Stepwise mutation of a minibinder against a PepSY domain-containing protein

The target was a PepSY domain-containing protein from Lacticaseibacillus nasuensis.

Target sequence: MKKSLWFSLGIAVLLLAGCQPSTRPTKTPVAQSSTSVAKPTVKLTIDQAWQLFTQQFDGAVVTGMDIEAKHGSEQWEVKGVSKTREYELTLDASSGKVLHSSDEALDADDRNSEYANDAINQDGLEKLTSITKIAENQVGSGTATSWDLDQDDGRTVWEVEINHGTHSTNVKIDAYSGEILDMEQDD

Starting binder sequence: DLYEQRRYIRRRLRKKEREKAKLRRRYMRAARAGASPAALRRIARRIRNVMNQMQMLIDQLEEVERELA

Folding the sequences together gives this model.
């Protein structure tokens, strides 16, 4: 039934406690709890999150990063690979504390594929603050709520979600030049 | 809040769409490189798994959208 699907999938809204048990129980649950959306506190830069990932996983390349606005509990999700393994790292975006990590073998047939084809080049990436301004200025109203760095057909792209309340707009931006590549309203 | 739930589901769905696209490109590269039928079937299985996950998200999205209507 519709309600059981909602709850059984462990959607983040369905209780991050249910969806993210590995990240909730060990974190001091809200030394500074409040429903504050006025001041998101993403203190870790892209470069700092990147460095923590490569320190954790020696020899890995980064294939993706994302962060979502979450009322003071923002987390960097960093993904990457070596020639033989795939990695995920979840970081508290304020403190840099490792909240979760994953390290799995790639299938034998998949070895070196993402390593050779999906690595993101760190040099020259636009800063998160710059990408945010570019996206918000392009849309003209609303507030950025999600930032996703990925490869899109050989191009490194930021996808930024701008929330307008009852609808949202997604802006794709070249991660090095800041060029607007696409804009799509979800409603 | 239902609008926040809708945004969250749409984010997950966009991520799954990119994952599927990357797997399809991986399939094509492997096929051009002469990968065995078994290797190609393994990639195809991963694509099907992502598509199943996307269907679950689509079903959730429809539920939320119905509640917003």
């Amino acid at each position: 039934m519709k309600k059981s699907l909602w709850f059984s999938l462990g959607i983040a809204v369905l209780l991050l406690a249910g969806c993210q048990p590995s990240t909730r129980p060990t974190k001091t649950p809200v030394a500074q709890s409040s429903t504050s959306v006025a001041k998101p506190t993403v203190k870790l830069t892209i470069d700092q999150a990147w460095q923590l990932f490569t320190q954790q996983f020696d020899g890995a390349v980064v294939t993706g990063m994302d962060i979502e606005a979450k009322h003071g509990s923002e987390q960097w999700e960093v993904k990457g690979v070596s020639k033989t393994r795939e990695y995920e790292l979840t970081l508290d975006a304020s403190s840099g504390k490792v909240l979760h990590s994953s390290d799995e073998a790639l299938d034998a047939d998949d070895r070196n594929s993402e390593y050779a084809n999906d690595a993101i080049n760190q040099d020259g990436l636009e800063k998160l603050t710059s990408i945010t301004k570019i996206a918000e200025n392009q849309v003209g109203s609303g507030t950025a709520t999600s930032w996703d760095l990925d490869q899109d057909d050989g191009r490194t792209v930021w996808e930024v979600e701008i929330n307008h309340g009852t609808h949202s707009t997604n802006v794709k931006i070249d991660a090095y030049s800041g060029e607007i590549l696409d804009m799509e309203q979800d409603d | 809040d239902l609008y926040e739930q809708r945004r969250y589901i749409r984010r997950r769905l966009r991520k799954k769409e990119r994952e599927k696209a990357k797997l399809r490109r991986r399939y094509m590269r492997a096929a051009r490189a002469g990968a065995s039928p078994a290797a190609l079937r393994r990639i195809a299985r991963r694509i099907r798994n992502v598509m199943n996950q996307m269907q679950m998200l689509i079903d959730q999205l429809e539920e939320v959208e119905r509640e917003l209507a």

All structures and binding effects described here were computed, and would need to be confirmed by experiment.

Step 1. The binder mutations R14K and M56S reduced predicted binding relative to the starting design. In helix 1, Arg14 had formed salt bridges with target Glu159, Glu161 and Asp186 and a hydrogen bond with Asn170. Lys14 still touched Asn170 but paired with target Glu184 instead, suggesting that a single amine could not replace the broader guanidinium group. Position 56 made no lasting contact either way.

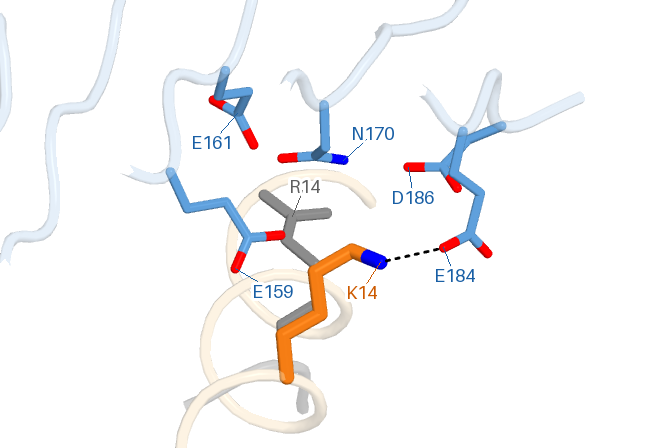
R14K near target Glu159, Glu161 and Glu184, with the old side chain gray, the new one orange and target residues blue. Throughout, dashed lines are the polar contacts of just the one model drawn; the discussion ignores those that don't recur across predictions.

Step 2. With K22E and A39I, predicted binding was greatly reduced, and the binder could not be placed reliably. Its Lys22 had paired with target Asp150, so glutamate probably turned attraction into repulsion. Ala39, in helix 2, had only grazed target Asp109, although a cost from isoleucine could not be excluded.

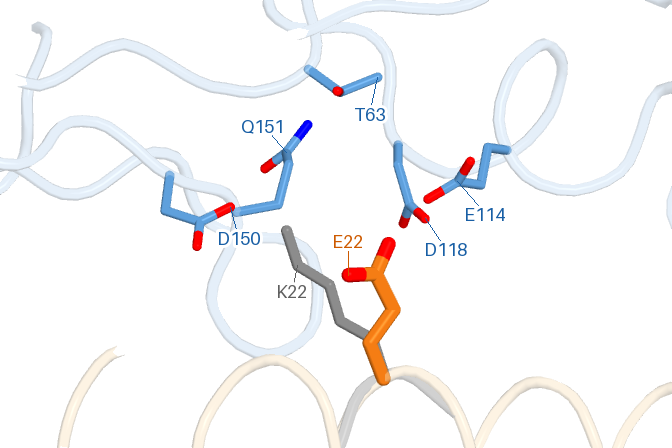
K22E, overlaid on the earlier pose, near target Asp150 and Gln151.

Step 3. Combining Y3G and R11E sharply reduced predicted binding and left no dependable model of the complex. Binder Tyr3 had rested on target Thr166, while Arg11 had bridged target Glu68 and Glu161. An acid between those carboxylates was probably repelled, and glycine may also have cost packing and helix stability.

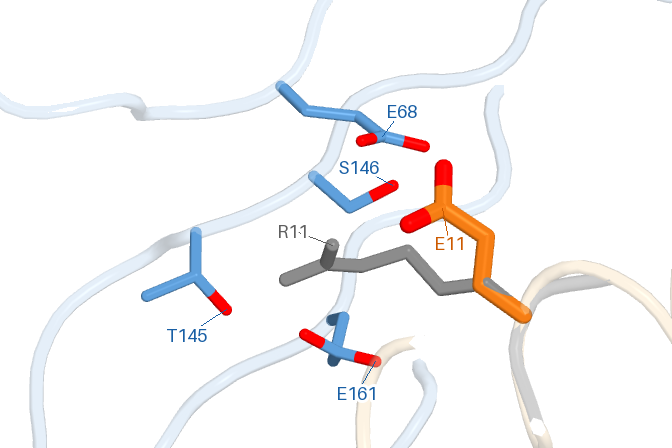
R11E, overlaid on the earlier pose, near target Glu68, Ser146 and Glu161.

Step 4. R26Y and A39M left predicted binding essentially unchanged, and the starting design remained the current lead. Binder Tyr26 exchanged the salt bridge with target Asp110 for a hydrogen bond to the Asp109 backbone, while Met39 stayed peripheral. In the shifted pose, a new bridge from binder Lys15 to target Asp148 may have offset the loss.

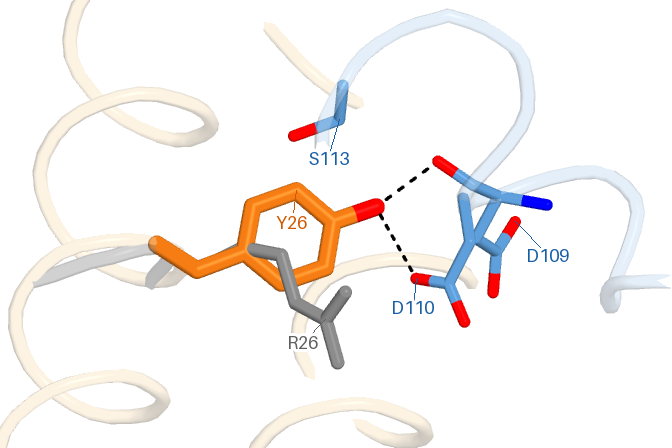
R26Y near target Asp109 and Asp110, with the old binder overlaid on the new pose.

Step 5. R10Y with E65K improved predicted binding, and this variant became the current lead. Binder Tyr10 kept the packing against target Asp186 and replaced a salt bridge to Asp187 with hydrogen bonds to that residue, including its backbone. In helix 2, Lys65 formed a salt bridge with Asp187, whereas Glu65 had made no stable contact. The mutations may have been complementary, offering the target's acidic end both hydrogen bonds and a positive charge.

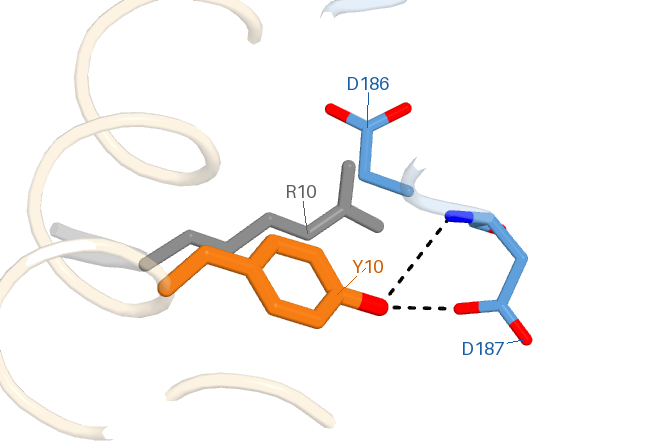
R10Y beside target Asp186 and Asp187.

Step 6. After E4L and Y10L, predicted binding was reduced. Binder Leu10 still lay against target Asp186 but lost the hydrogen bonds to Asp187, which also parted from binder Lys65. Position 4 stayed out of contact, so the result suggested that hydrophobic packing alone was insufficient at position 10.

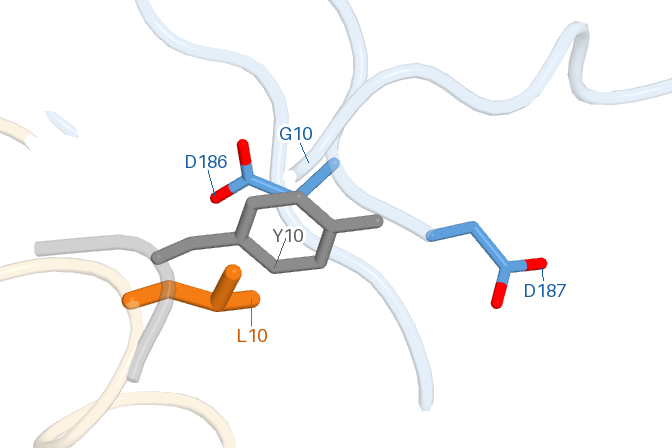
Y10L beside target Asp186 and Asp187.

Step 7. R26K and R45A improved predicted binding and were both carried forward. Binder Lys26 preserved the salt bridge with target Asp110 and hydrogen-bonded to Ser113 instead of the Asp109 backbone. Binder Lys15 also gained a bridge to target Glu68. Position 45, in helix 2, engaged the target in neither form, but an indirect contribution remained possible.

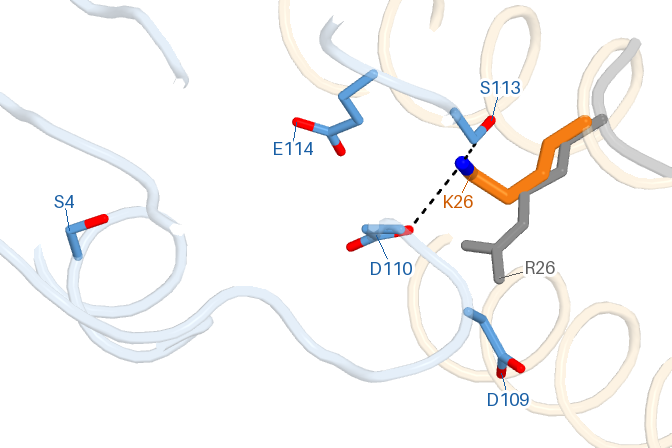
R26K near target Asp109, Asp110 and Ser113.

Step 8. R7I plus R29Y left predicted binding about the same, and neither was kept. Binder Ile7 gave up polar bonds to target Glu161 and Asn163 and lay against His167 and Ser168, while Tyr29 lost the contact with target Asn117. Nonpolar packing may have partly compensated at position 7.

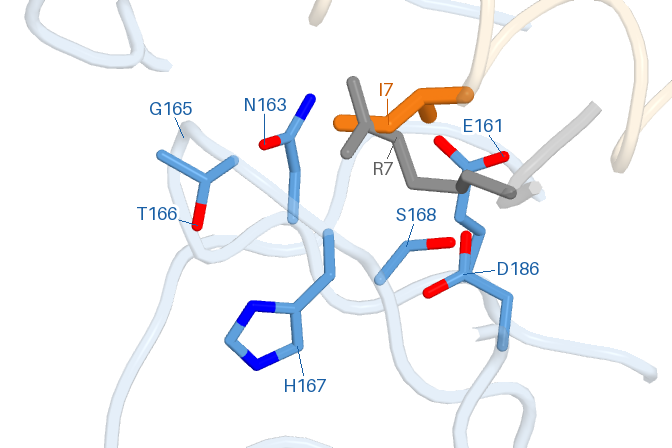
R7I near target Glu161, Asn163, His167 and Ser168.

Step 9. With R12Q and R29Y, predicted binding was effectively unchanged, so the current lead stood. Binder position 12 had no persistent partner before or after, and Tyr29 again failed to hold target Asn117. Binder Lys15 lost its bridges to target Glu68 and Asp148, suggesting that these were dispensable.

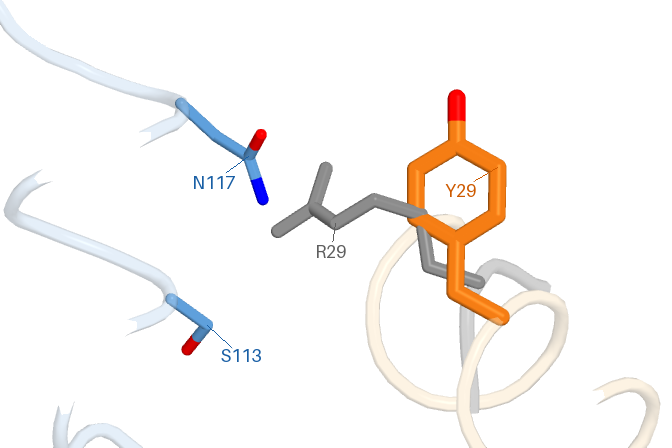
R29Y near target Ser113 and Asn117.

Step 10. E19A and K22L together reduced predicted binding. Binder Leu22 could not maintain the salt bridge with target Asp150 and merely brushed Asp118, whereas Glu19 had made only marginal contact with target Leu5. As in step 2, the loss of positive charge at position 22 was a plausible cause.

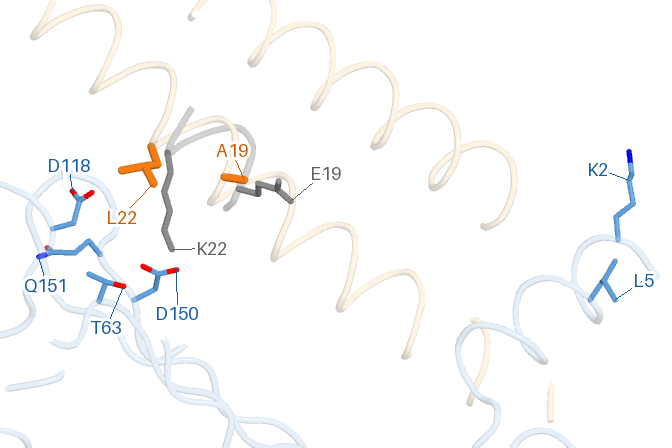
K22L and E19A with target Leu5, Asp118 and Asp150.

Step 11. E4D and E19D made no appreciable difference to predicted binding and were not retained. Both shortened an acidic binder side chain without altering its charge, removing only glancing contacts with target Gln20 and Leu5, respectively.

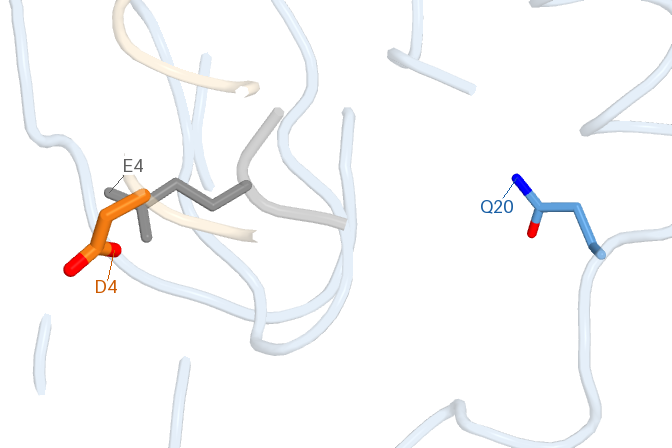
E4D near target Gln20.

Step 12. When R14Y was paired with K22H, predicted binding was reduced. Binder Tyr14 stayed against target Asn170 but lost the hydrogen bond to it and the bridges to Glu159 and Glu161. Binder His22 left target Asp150 for a hydrogen bond with Glu114. These largely neutral rings probably suited the acidic strands less well than the cations they replaced.

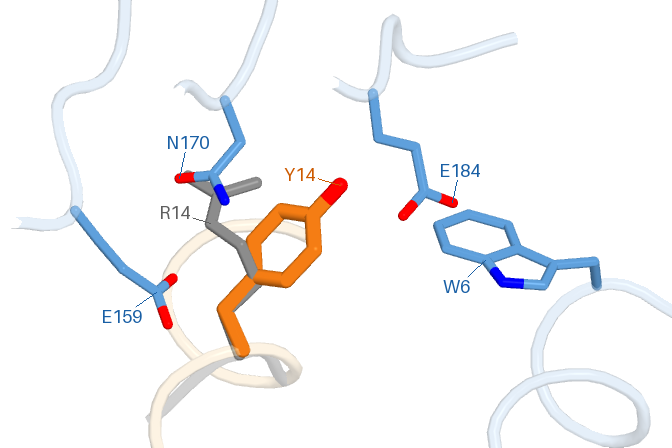
R14Y near target Glu159 and Asn170, with the old binder overlaid on the new pose.

Step 13. Following R12M and V50A, predicted binding was roughly unchanged, and the current lead was kept. Neither binder position, one in each helix, held a steady contact before or after mutation, which probably explained the tolerance.

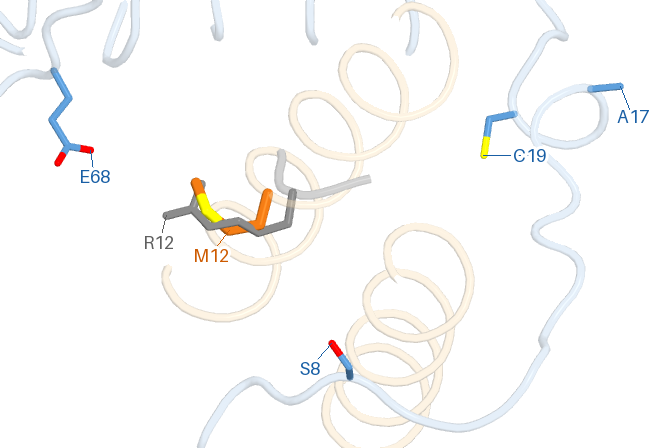
R12M with target Ser8, Ala17, Cys19 and Glu68.

Step 14. R14T and R29S greatly reduced predicted binding, and no reliable pose emerged. At binder position 14, threonine was short and uncharged, and so unable to reproduce the bridges to target Glu159 and Glu161. Losing the contact between binder Arg29 and target Asn117 had been tolerated earlier, making position 14 the likelier, though unproven, cause.

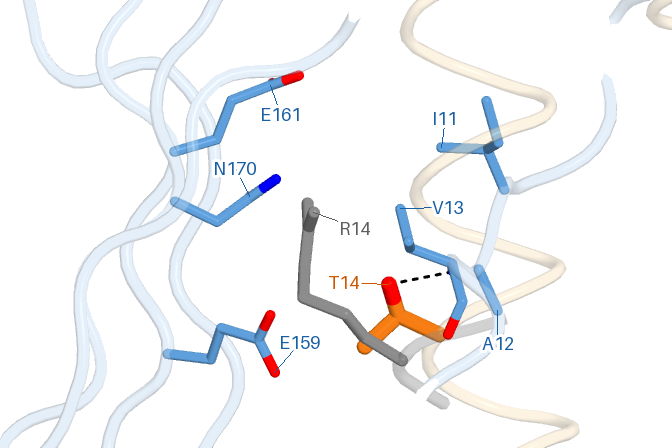
R14T with target Glu159, Glu161 and Asn170.

Step 15. Introducing Y8E and K26W reduced predicted binding. Binder Trp26 covered target Asp109, Asp110 and Ser113 but formed neither the salt bridge nor the hydrogen bond of lysine. Binder Glu8 brought a negative charge close to target Glu68, where tyrosine had made no stable contact. Either change could have been responsible.

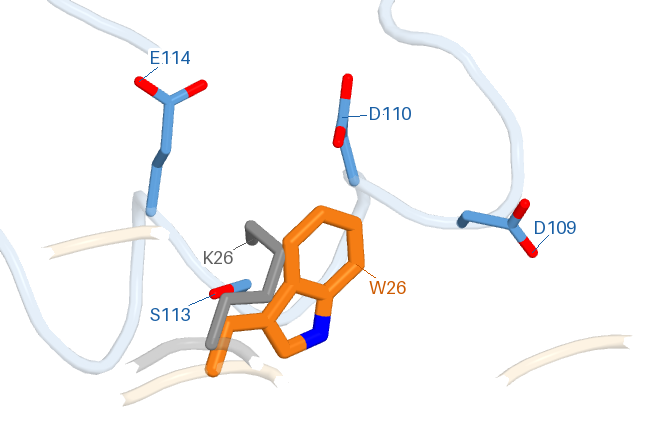
K26W near target Asp109, Asp110 and Ser113.

Step 16. R12M with K26R left predicted binding largely unchanged, and the pair was not adopted. Binder Arg26 kept the bridge to target Asp110 and hydrogen-bonded to the Asp109 backbone, while Met12 found no partner. Either cation therefore seemed acceptable at position 26, which cautioned against crediting step 7 to lysine alone.

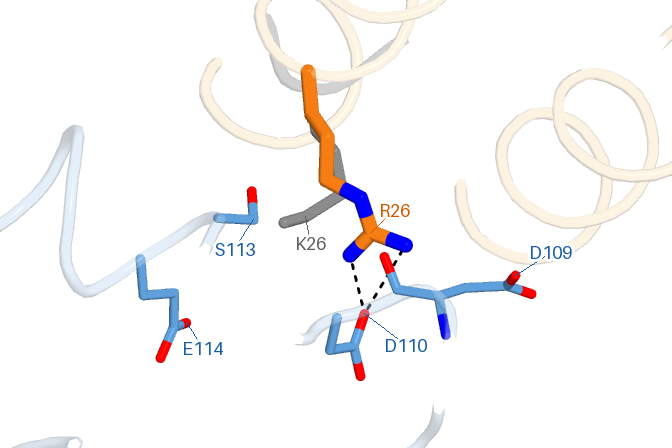
K26R near target Asp109, Asp110 and Ser113.

Step 17. With R12Q and A21N, predicted binding was improved, and both mutations were kept. Where alanine had made no lasting contact, binder Asn21 hydrogen-bonded to target Asp152 and rested against Asp153. Binder Arg18 and Lys22 gained packing on target Asp152 and Gln151, respectively, although Lys15 lost its bridges to target Asp66 and Glu68. Binder Gln12 remained unengaged, so the amide at position 21 offered the more direct explanation, but it was not tested alone.

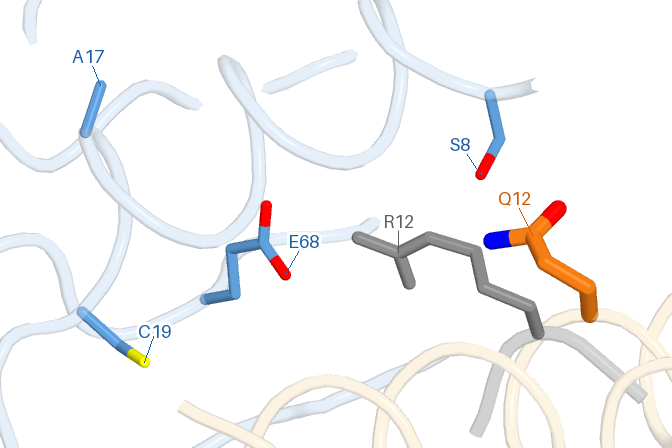
R12Q with target Ser8, Ala17, Cys19 and Glu68.

The best design came from step 17 and carried R10Y, R12Q, A21N, R26K, R45A and E65K. Its predicted binding was greatly improved over the start, and its interface was modelled with confidence.

Final binder sequence: DLYEQRRYIYRQLRKKEREKNKLRRKYMRAARAGASPAALRRIAARIRNVMNQMQMLIDQLEEVKRELA

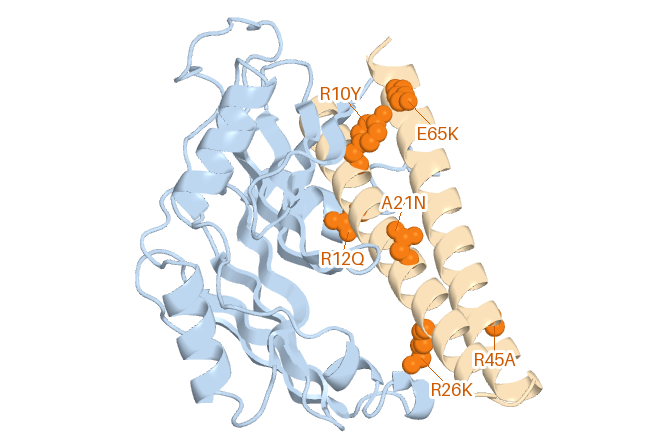
The final complex, with the target pale blue, the binder pale orange and the mutated side chains as orange spheres.

Overall, the predictions favored a positively charged face on helix 1 laid along the target's acidic surface. They pointed most clearly to binder Arg14 against target Glu159, Glu161 and Asn170, where even the variant with lysine fell short, and to binder Lys22 against target Asp150. Binder Arg11, between target Glu68 and Glu161, also appeared important. Binder Arg6, Arg18, Arg42 and Arg46 supplied further salt bridges but were never varied.

Around this core, the favored binders had a hydrogen-bonding tyrosine at 10 and a lysine at 65 for target Asp187, a small amide at 21 for target Asp152, and lysine or arginine at 26 for target Asp110. Binder positions 7, 12, 29 and 50 tolerated some substitution. Because mutations came in pairs, these assignments remained inferences. The predictions argued against acids at binder positions 8, 11 and 22, neutral replacements at 14 and 22, and side chains that offered only packing at 10 and 26.